# Side-chain swaps in a minibinder against a TIGR02444 family protein

The target, a TIGR02444 family protein: MSQHARLPLTLDQLWQFSLQYYSAREIKEACLHLQNHFHGNVNLLLMLKWLDEAKLTFAPQDWSKITQSLGNIESLLRDYRELRRKLKVHVSDSLYKETLHFELQLEKQQQTALVNCINSLTLTDCEHPHLVEQYCLQLGAERLVRIFIQPVSSQSHNL

The starting minibinder: DDDDEEEEEDEDEIEEIIDDLARATTSEDFKEFLAPALSFLKLFLESAKSKGKKTSKKRYRFVLKLVLELAELFLEHFEKRRQ

A model of the two together, with the target as the first chain:
Amino acid sequence: MSQHARLPLTLDQLWQFSLQYYSAREIKEACLHLQNHFHGNVNLLLMLKWLDEAKLTFAPQDWSKITQSLGNIESLLRDYRELRRKLKVHVSDSLYKETLHFELQLEKQQQTALVNCINSLTLTDCEHPHLVEQYCLQLGAERLVRIFIQPVSSQSHNL
Amino acid sequence: DDDDEEEEEDEDEIEEIIDDLARATTSEDFKEFLAPALSFLKLFLESAKSKGKKTSKKRYRFVLKLVLELAELFLEHFEKRRQ
């Protein structure tokens, strides 16, 4: 086990991991299911998967700090998505694509808040953290656990 | 008469929010959130105005109300971070 101080985790690291992980069709579908049926936060799930793959964990009492860090950005994203859906049938395809591009910027801001939160915590090495599993169980999304616990290298990409 | 002014009032209110956001900060928040949000609002408003000239007045009013809700949503979020 390493006892050396860690460099801070960065937004770019989480964002690049997220783009790669979310690109798989099965992962996208599971994330949308988590969001729409279990009220989960996809950016939080992505960060937890990133930590699982890095074999890092945090103390159980820190879960509340992490969920609090979703804060105003989570409510902003929720309200923004509702407005975007209302706009879809009233705006051109090109303007609608701009609403999707801006939504990605809001997702990036939510990931920034998560990274700042994680960097304020004490992270410890853990061979099998199971953070994504813990989150899915907190939401009642047991049926999604199998999809998210698979190692990233074993995931299928439709190329 | 009152109906004729409603779109202009909504347009002016959105422009005022854009101007308020533009004046509000020189801080780090400006580069990370505010600048992209401001650019998006300006683009969206100008696109809606252009399309409004070619659609029914009722549809244009509806779209403007949604753009106003969006501008207010960004303003509320930014003001919470400052206050």

All structures and effects on binding here are computed, not measured, and reflect how a structure prediction model judges the interface.

## Candidate 1: A37->E + F74->L

This pair of swaps is predicted to be very harmful. In the starting design, our first baseline, binder A37 rests against target F102, while binder F74 contacts target L76, Y80 and F102. The model cannot place the variant reliably. A charge beside this hydrophobic patch could be costly, as could the loss of a ring, and the two effects cannot be separated.

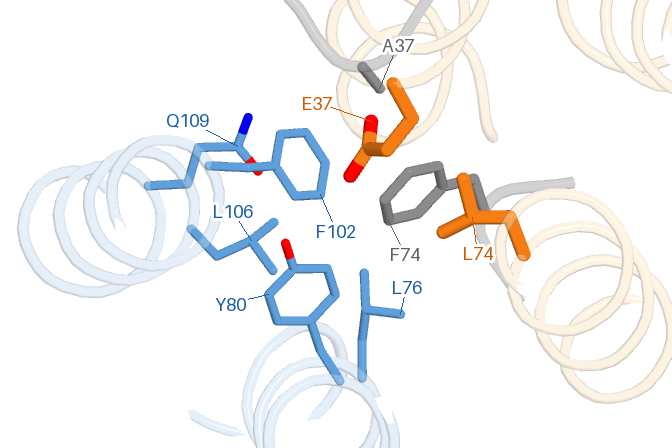
Binder swaps A37->E + F74->L near target L76, Y80 and F102, with old side chains gray, new ones orange and target residues blue. Only one of the repeated predictions is pictured each time, with dashes for its possible hydrogen bonds; the text follows the consensus of the predictions, so the two can differ.

## Candidate 2: L70->F

Phenylalanine at binder position 70 gives a poorer predicted binder. The original leucine lies against target Y80 and L83. A ring is a chemically reasonable partner for both, but the variant's placement is uncertain, so the contacts offer no explanation.

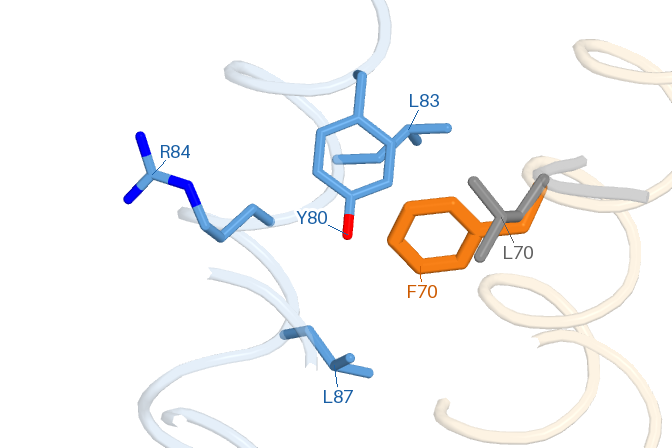
Binder L70->F beside target Y80, L83, R84 and L87.

## Candidate 3: P36->R + F40->W + L73->F

Together, these swaps are expected to reduce affinity sharply. In the baseline, binder P36 grazes target F102, binder F40 nestles among target Y80, E98, T99 and F102, and binder L73 meets target L76 and D79. No dependable binding mode emerges for the variant. All three side chains grow, so crowding is plausible, though no single swap can be blamed.

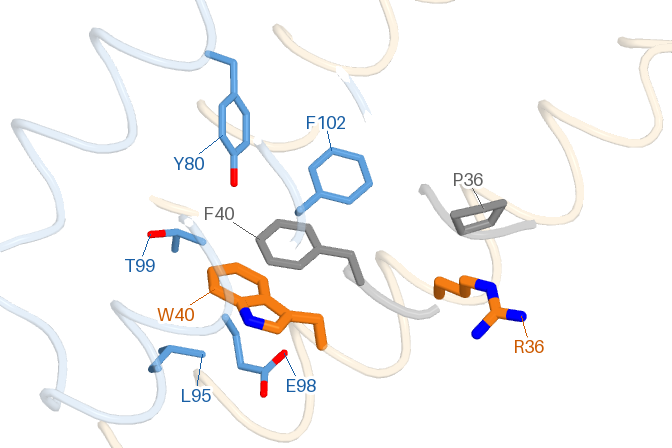
Binder P36->R + F40->W, overlaid on the baseline's pose, near target Y80, E98, T99 and F102.

## Candidate 4: E32->M + L66->K + F74->L

The result is a poorer predicted binder. Baseline E32 makes a backbone hydrogen bond to target Q109, and baseline L66 touches target K86 and L87. The new arrangement is unresolved. Methionine retains the backbone groups, but lysine may bring a positive charge near target K86, and binder position 74 again loses its ring. Any of the swaps could contribute.

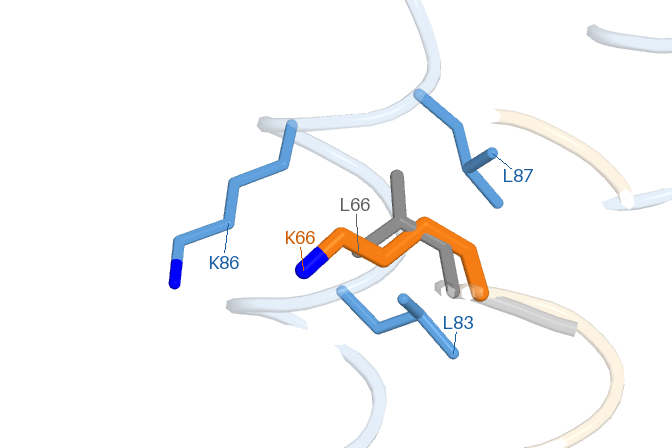
Binder L66->K next to target L83, K86 and L87.

## Candidate 5: E32->Q + F40->Y

A large drop in affinity is expected from these two swaps. Both look conservative, yet the model finds no convincing fit. Glutamine can in principle keep binder E32's backbone bond to target Q109. Tyrosine adds a hydroxyl where binder F40 sits among target Y80, E98, T99 and F102, perhaps without room for it, although neither swap is tested alone.

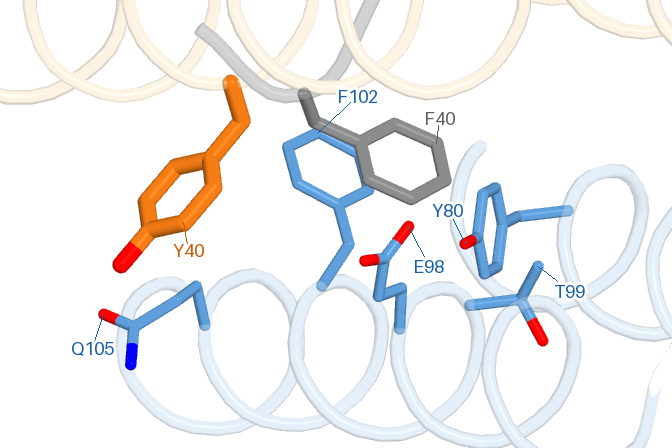
Binder F40->Y among target Y80, E98, T99 and F102.

## Candidate 6: F40->G

Removing this binder side chain is predicted to be highly harmful, and the variant has no well-defined position on the target. Glycine cannot replace the ring's contacts with target Y80, E98, T99 and F102, and it tends to destabilize helices. Alongside the tryptophan and tyrosine variants, this suggests a site closely matched to phenylalanine.

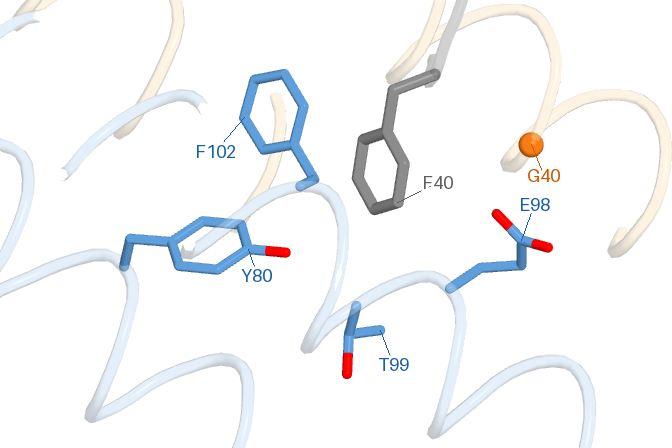
Binder F40->G, superimposed on the baseline's pose, with target Y80, E98, T99 and F102.

## Candidate 7: L70->F + H77->Y

This combination is a better predicted binder and becomes the baseline. Binder F70 keeps the leucine's contacts with target Y80 and L83 and also reaches L87. Binder Y77 covers target N72, I73 and L76, as the histidine did, and binder P36 settles against target F102.

Because L70->F alone was unfavorable, H77->Y makes the difference in this background, perhaps because its larger ring covers the mostly nonpolar patch better. Whether it would help without F70 is untested.

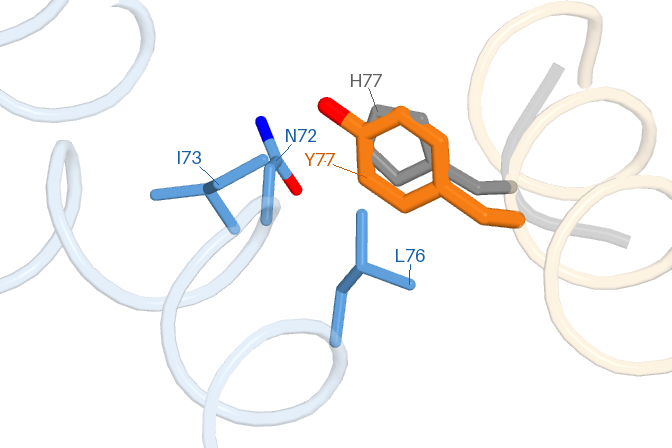
Binder H77->Y against target N72, I73 and L76.

## Candidate 8: L66->V

The shorter side chain is expected to enhance affinity, and it is carried into the baseline. Binder L66 touched target K86 and L87, whereas valine meets L83 and L87, both hydrophobic. Nearby, binder F62 gains contact with target K86, binder V63 with target L87, and binder E69 forms a salt bridge with target K86. A compact, uncharged residue may let the helices fit together more closely.

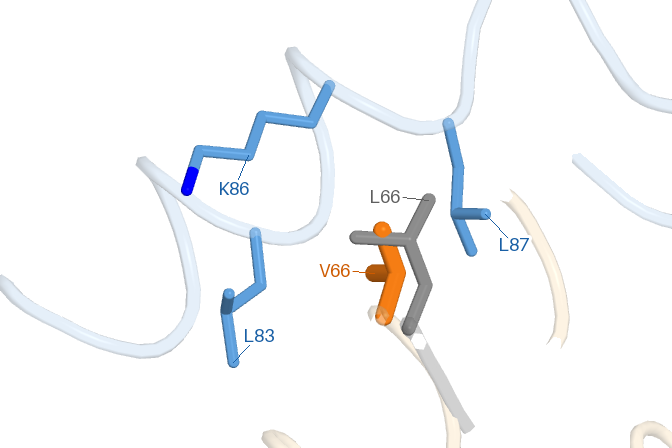
Binder L66->V alongside target L83, K86 and L87.

## Candidate 9: V63->A

Trimming this valine yields a much poorer predicted binder. Binder V63 leans on target L87, and with alanine the model no longer docks the binder with confidence. The missing methyl groups probably leave a gap in the hydrophobic packing, so even a modest contact can matter.

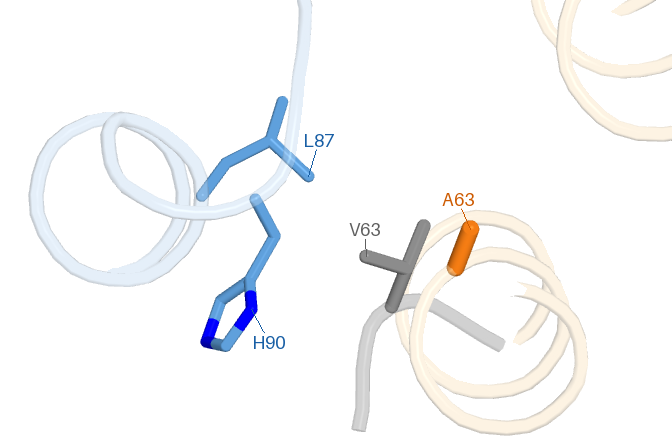
Binder V63->A near target L87 and H90.

## Candidate 10: L73->A

Alanine here is expected to reduce affinity greatly. Binder L73 spans target L76, D79 and Y80, while alanine only brushes L76. Binder P36 also loses its contact with target F102. The leucine's length appears necessary to reach this stretch of target helix.

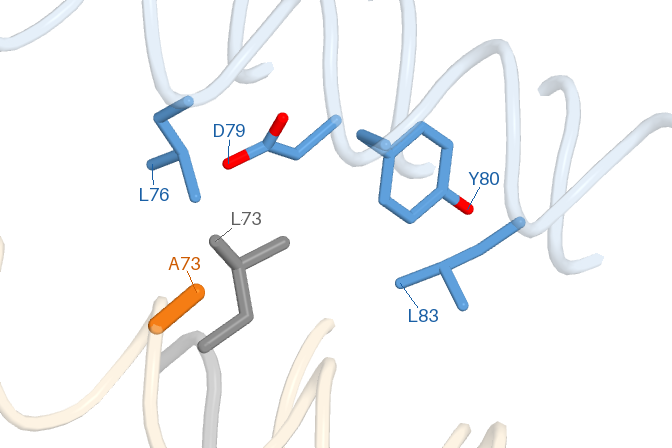
Binder L73->A facing target L76, D79, Y80 and L83.

## Candidate 11: F33->Y + F40->Y + F44->K

Replacing these three phenylalanines is predicted to be severely harmful. In the baseline, binder F33 contacts target L76, F102, L106 and Q109; binder F40 contacts target Y80, T99 and F102; and binder F44 contacts target L87, L95, E98 and T99. The variant lacks a trustworthy pose. Each swap adds polarity to a largely hydrophobic face, a likely cost that cannot be assigned to any one of them.

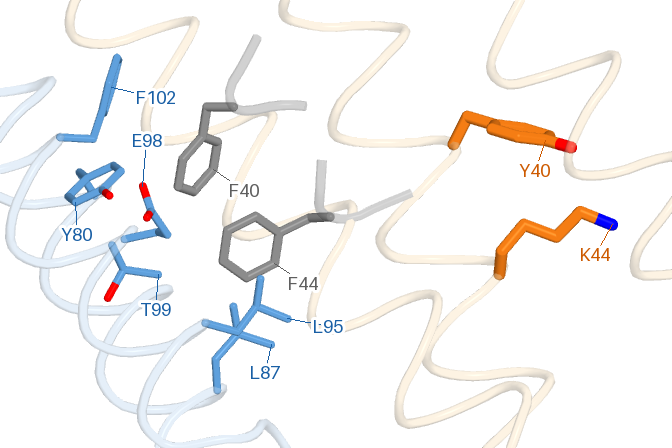
Binder F40->Y + F44->K, mapped onto the baseline's pose, with target Y80, L87, L95, T99 and F102.

## Candidate 12: F44->Y

One added hydroxyl makes a far poorer predicted binder. Binder F44 fits among target L87, L95, E98 and T99, but the tyrosine variant cannot be positioned with any certainty. The hydroxyl may clash or be buried without a partner. A need for a nonpolar group would also fit the earlier lysine variant.

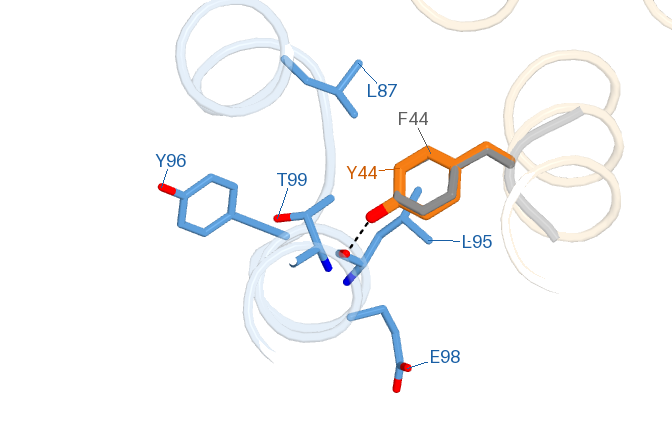
Binder F44->Y surrounded by target L87, L95, Y96, E98 and T99.

## Candidate 13: L73->F + Y77->L + R81->F

Affinity is expected to fall steeply with this set. Baseline L73 covers target L76, D79 and Y80, baseline Y77 covers target N72, I73 and L76, and baseline R81 only skims target N72 and Q109. The model leaves the new interface undetermined. Extra bulk at binder position 73 or the lost ring at 77 could explain this, but R81->F cannot be excluded.

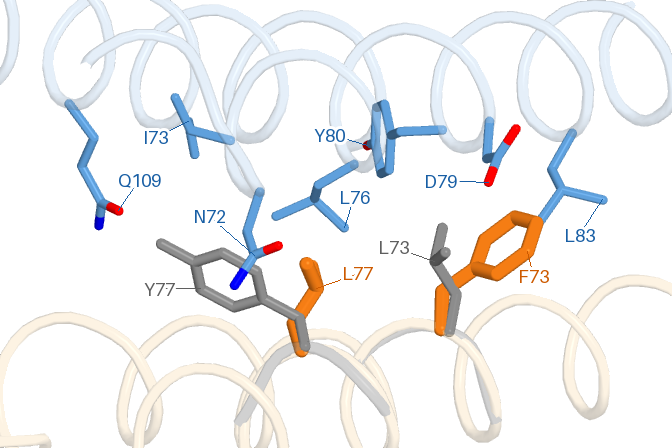
Binder L73->F + Y77->L, laid over the baseline's pose, near target N72, I73, L76, D79 and Y80.

## Candidate 14: F33->T

Threonine at this position is predicted to be harmful. It forms a hydrogen bond to target Q109 but gives up binder F33's packing against target L76, F102, L106 and Q109. One polar bond apparently does not repay the loss of broad hydrophobic contact.

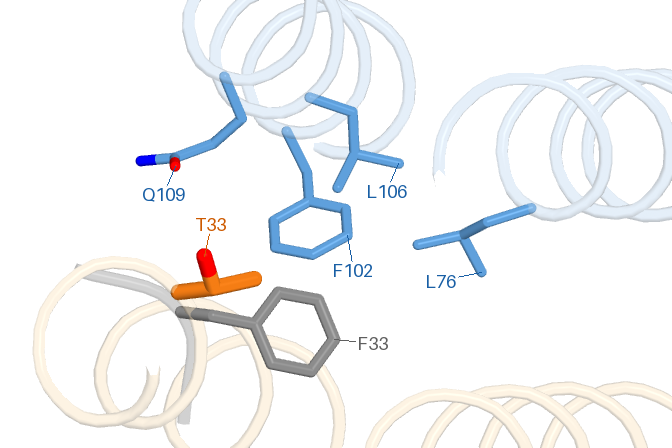
Binder F33->T opposite target L76, F102, L106 and Q109.

## Candidate 15: L43->F + K51->E + R59->T

These swaps are predicted to be helpful, and all three enter the baseline. Binder K51 made only glancing contact with target S92. Glutamate hydrogen-bonds to both the backbone and side chain of that loop residue and lies against it and target L95. Binder F43 keeps the leucine's contact with target E98 but not L95, and binder T59 largely gives up the arginine's contact with target H90.

Elsewhere, binder V63 gains target V91, while binder P36 loses target F102. The new hydrogen bonds are an appealing explanation, but no variant isolates them.

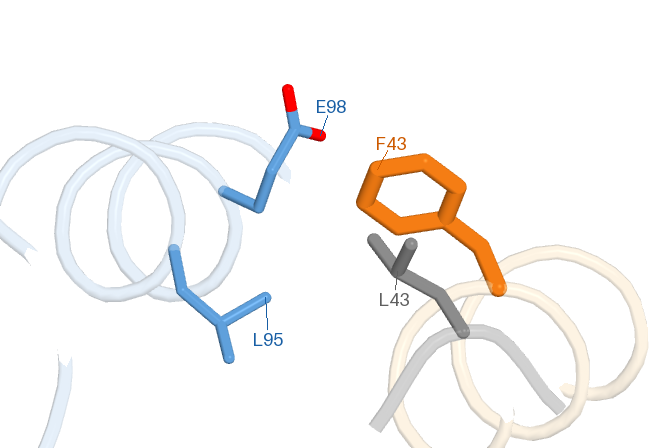
Binder L43->F beside target L95 and E98.

## Candidate 16: A37->T

This swap is predicted to be harmless, with no clear gain, so the baseline keeps alanine. Binder T37 rests on target F102 just as A37 does. The site seems to accept a slightly larger neutral residue, which says little about the charged glutamate tried earlier.

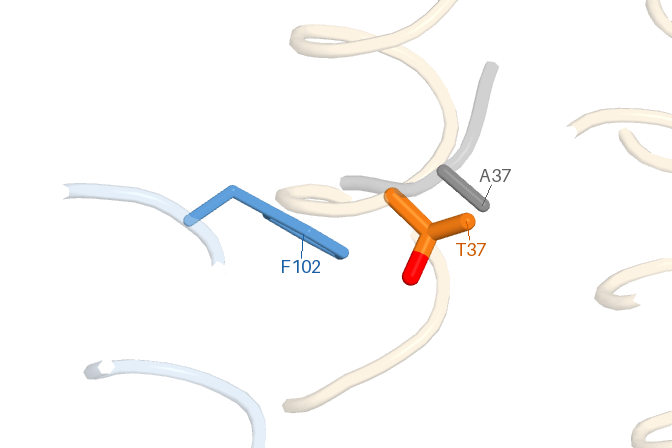
Binder A37->T against target F102.

## The final design

The best design overall is candidate 15, a far better predicted binder than the start, with a confidently modelled interface. It carries L43->F + K51->E + R59->T + L66->V + L70->F + H77->Y.

Final sequence: DDDDEEEEEDEDEIEEIIDDLARATTSEDFKEFLAPALSFLKFFLESAKSEGKKTSKKTYRFVLKVVLEFAELFLEYFEKRRQ

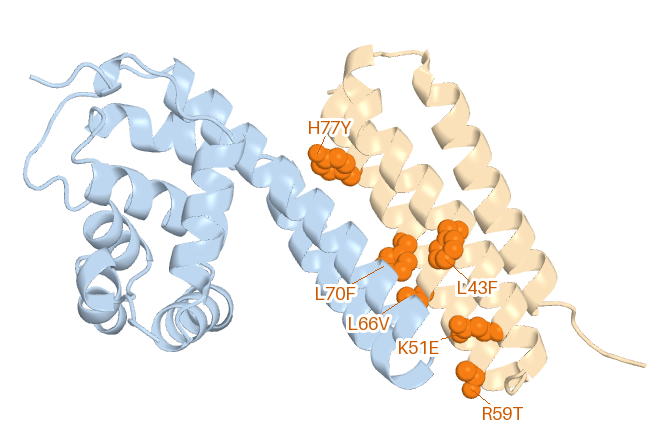
The whole final complex, with the target pale blue, the binder pale orange and side chains that differ from the start as orange spheres.

## What this target wants from a binder

The predictions favor a mostly hydrophobic face, built from the binder's second and third helices. On the second, they favor phenylalanine at 33 against target L76 and L106, at 40 against target Y80, T99 and F102, and at 44 against target L87 and L95. Alanine or threonine suits binder position 37, beside target F102.

On the third helix, they favor valine at 63 and 66 around target L87, and leucine at 73 across target L76, D79 and Y80. Binder F70 is favored only in company with Y77, which covers target N72, I73 and L76. Binder F74 seems worth keeping, though it is never changed alone. At the edge, binder E51 offers hydrogen bonds to target S92, with its predicted benefit inseparable from that of F43 and T59.

The predictions argue against shrinking binder F33, F40, V63 or L73, and against adding a hydroxyl to F44. Combinations that put charges on the hydrophobic face, or enlarge binder positions 40 or 73, also fare poorly, though the individual causes are less certain.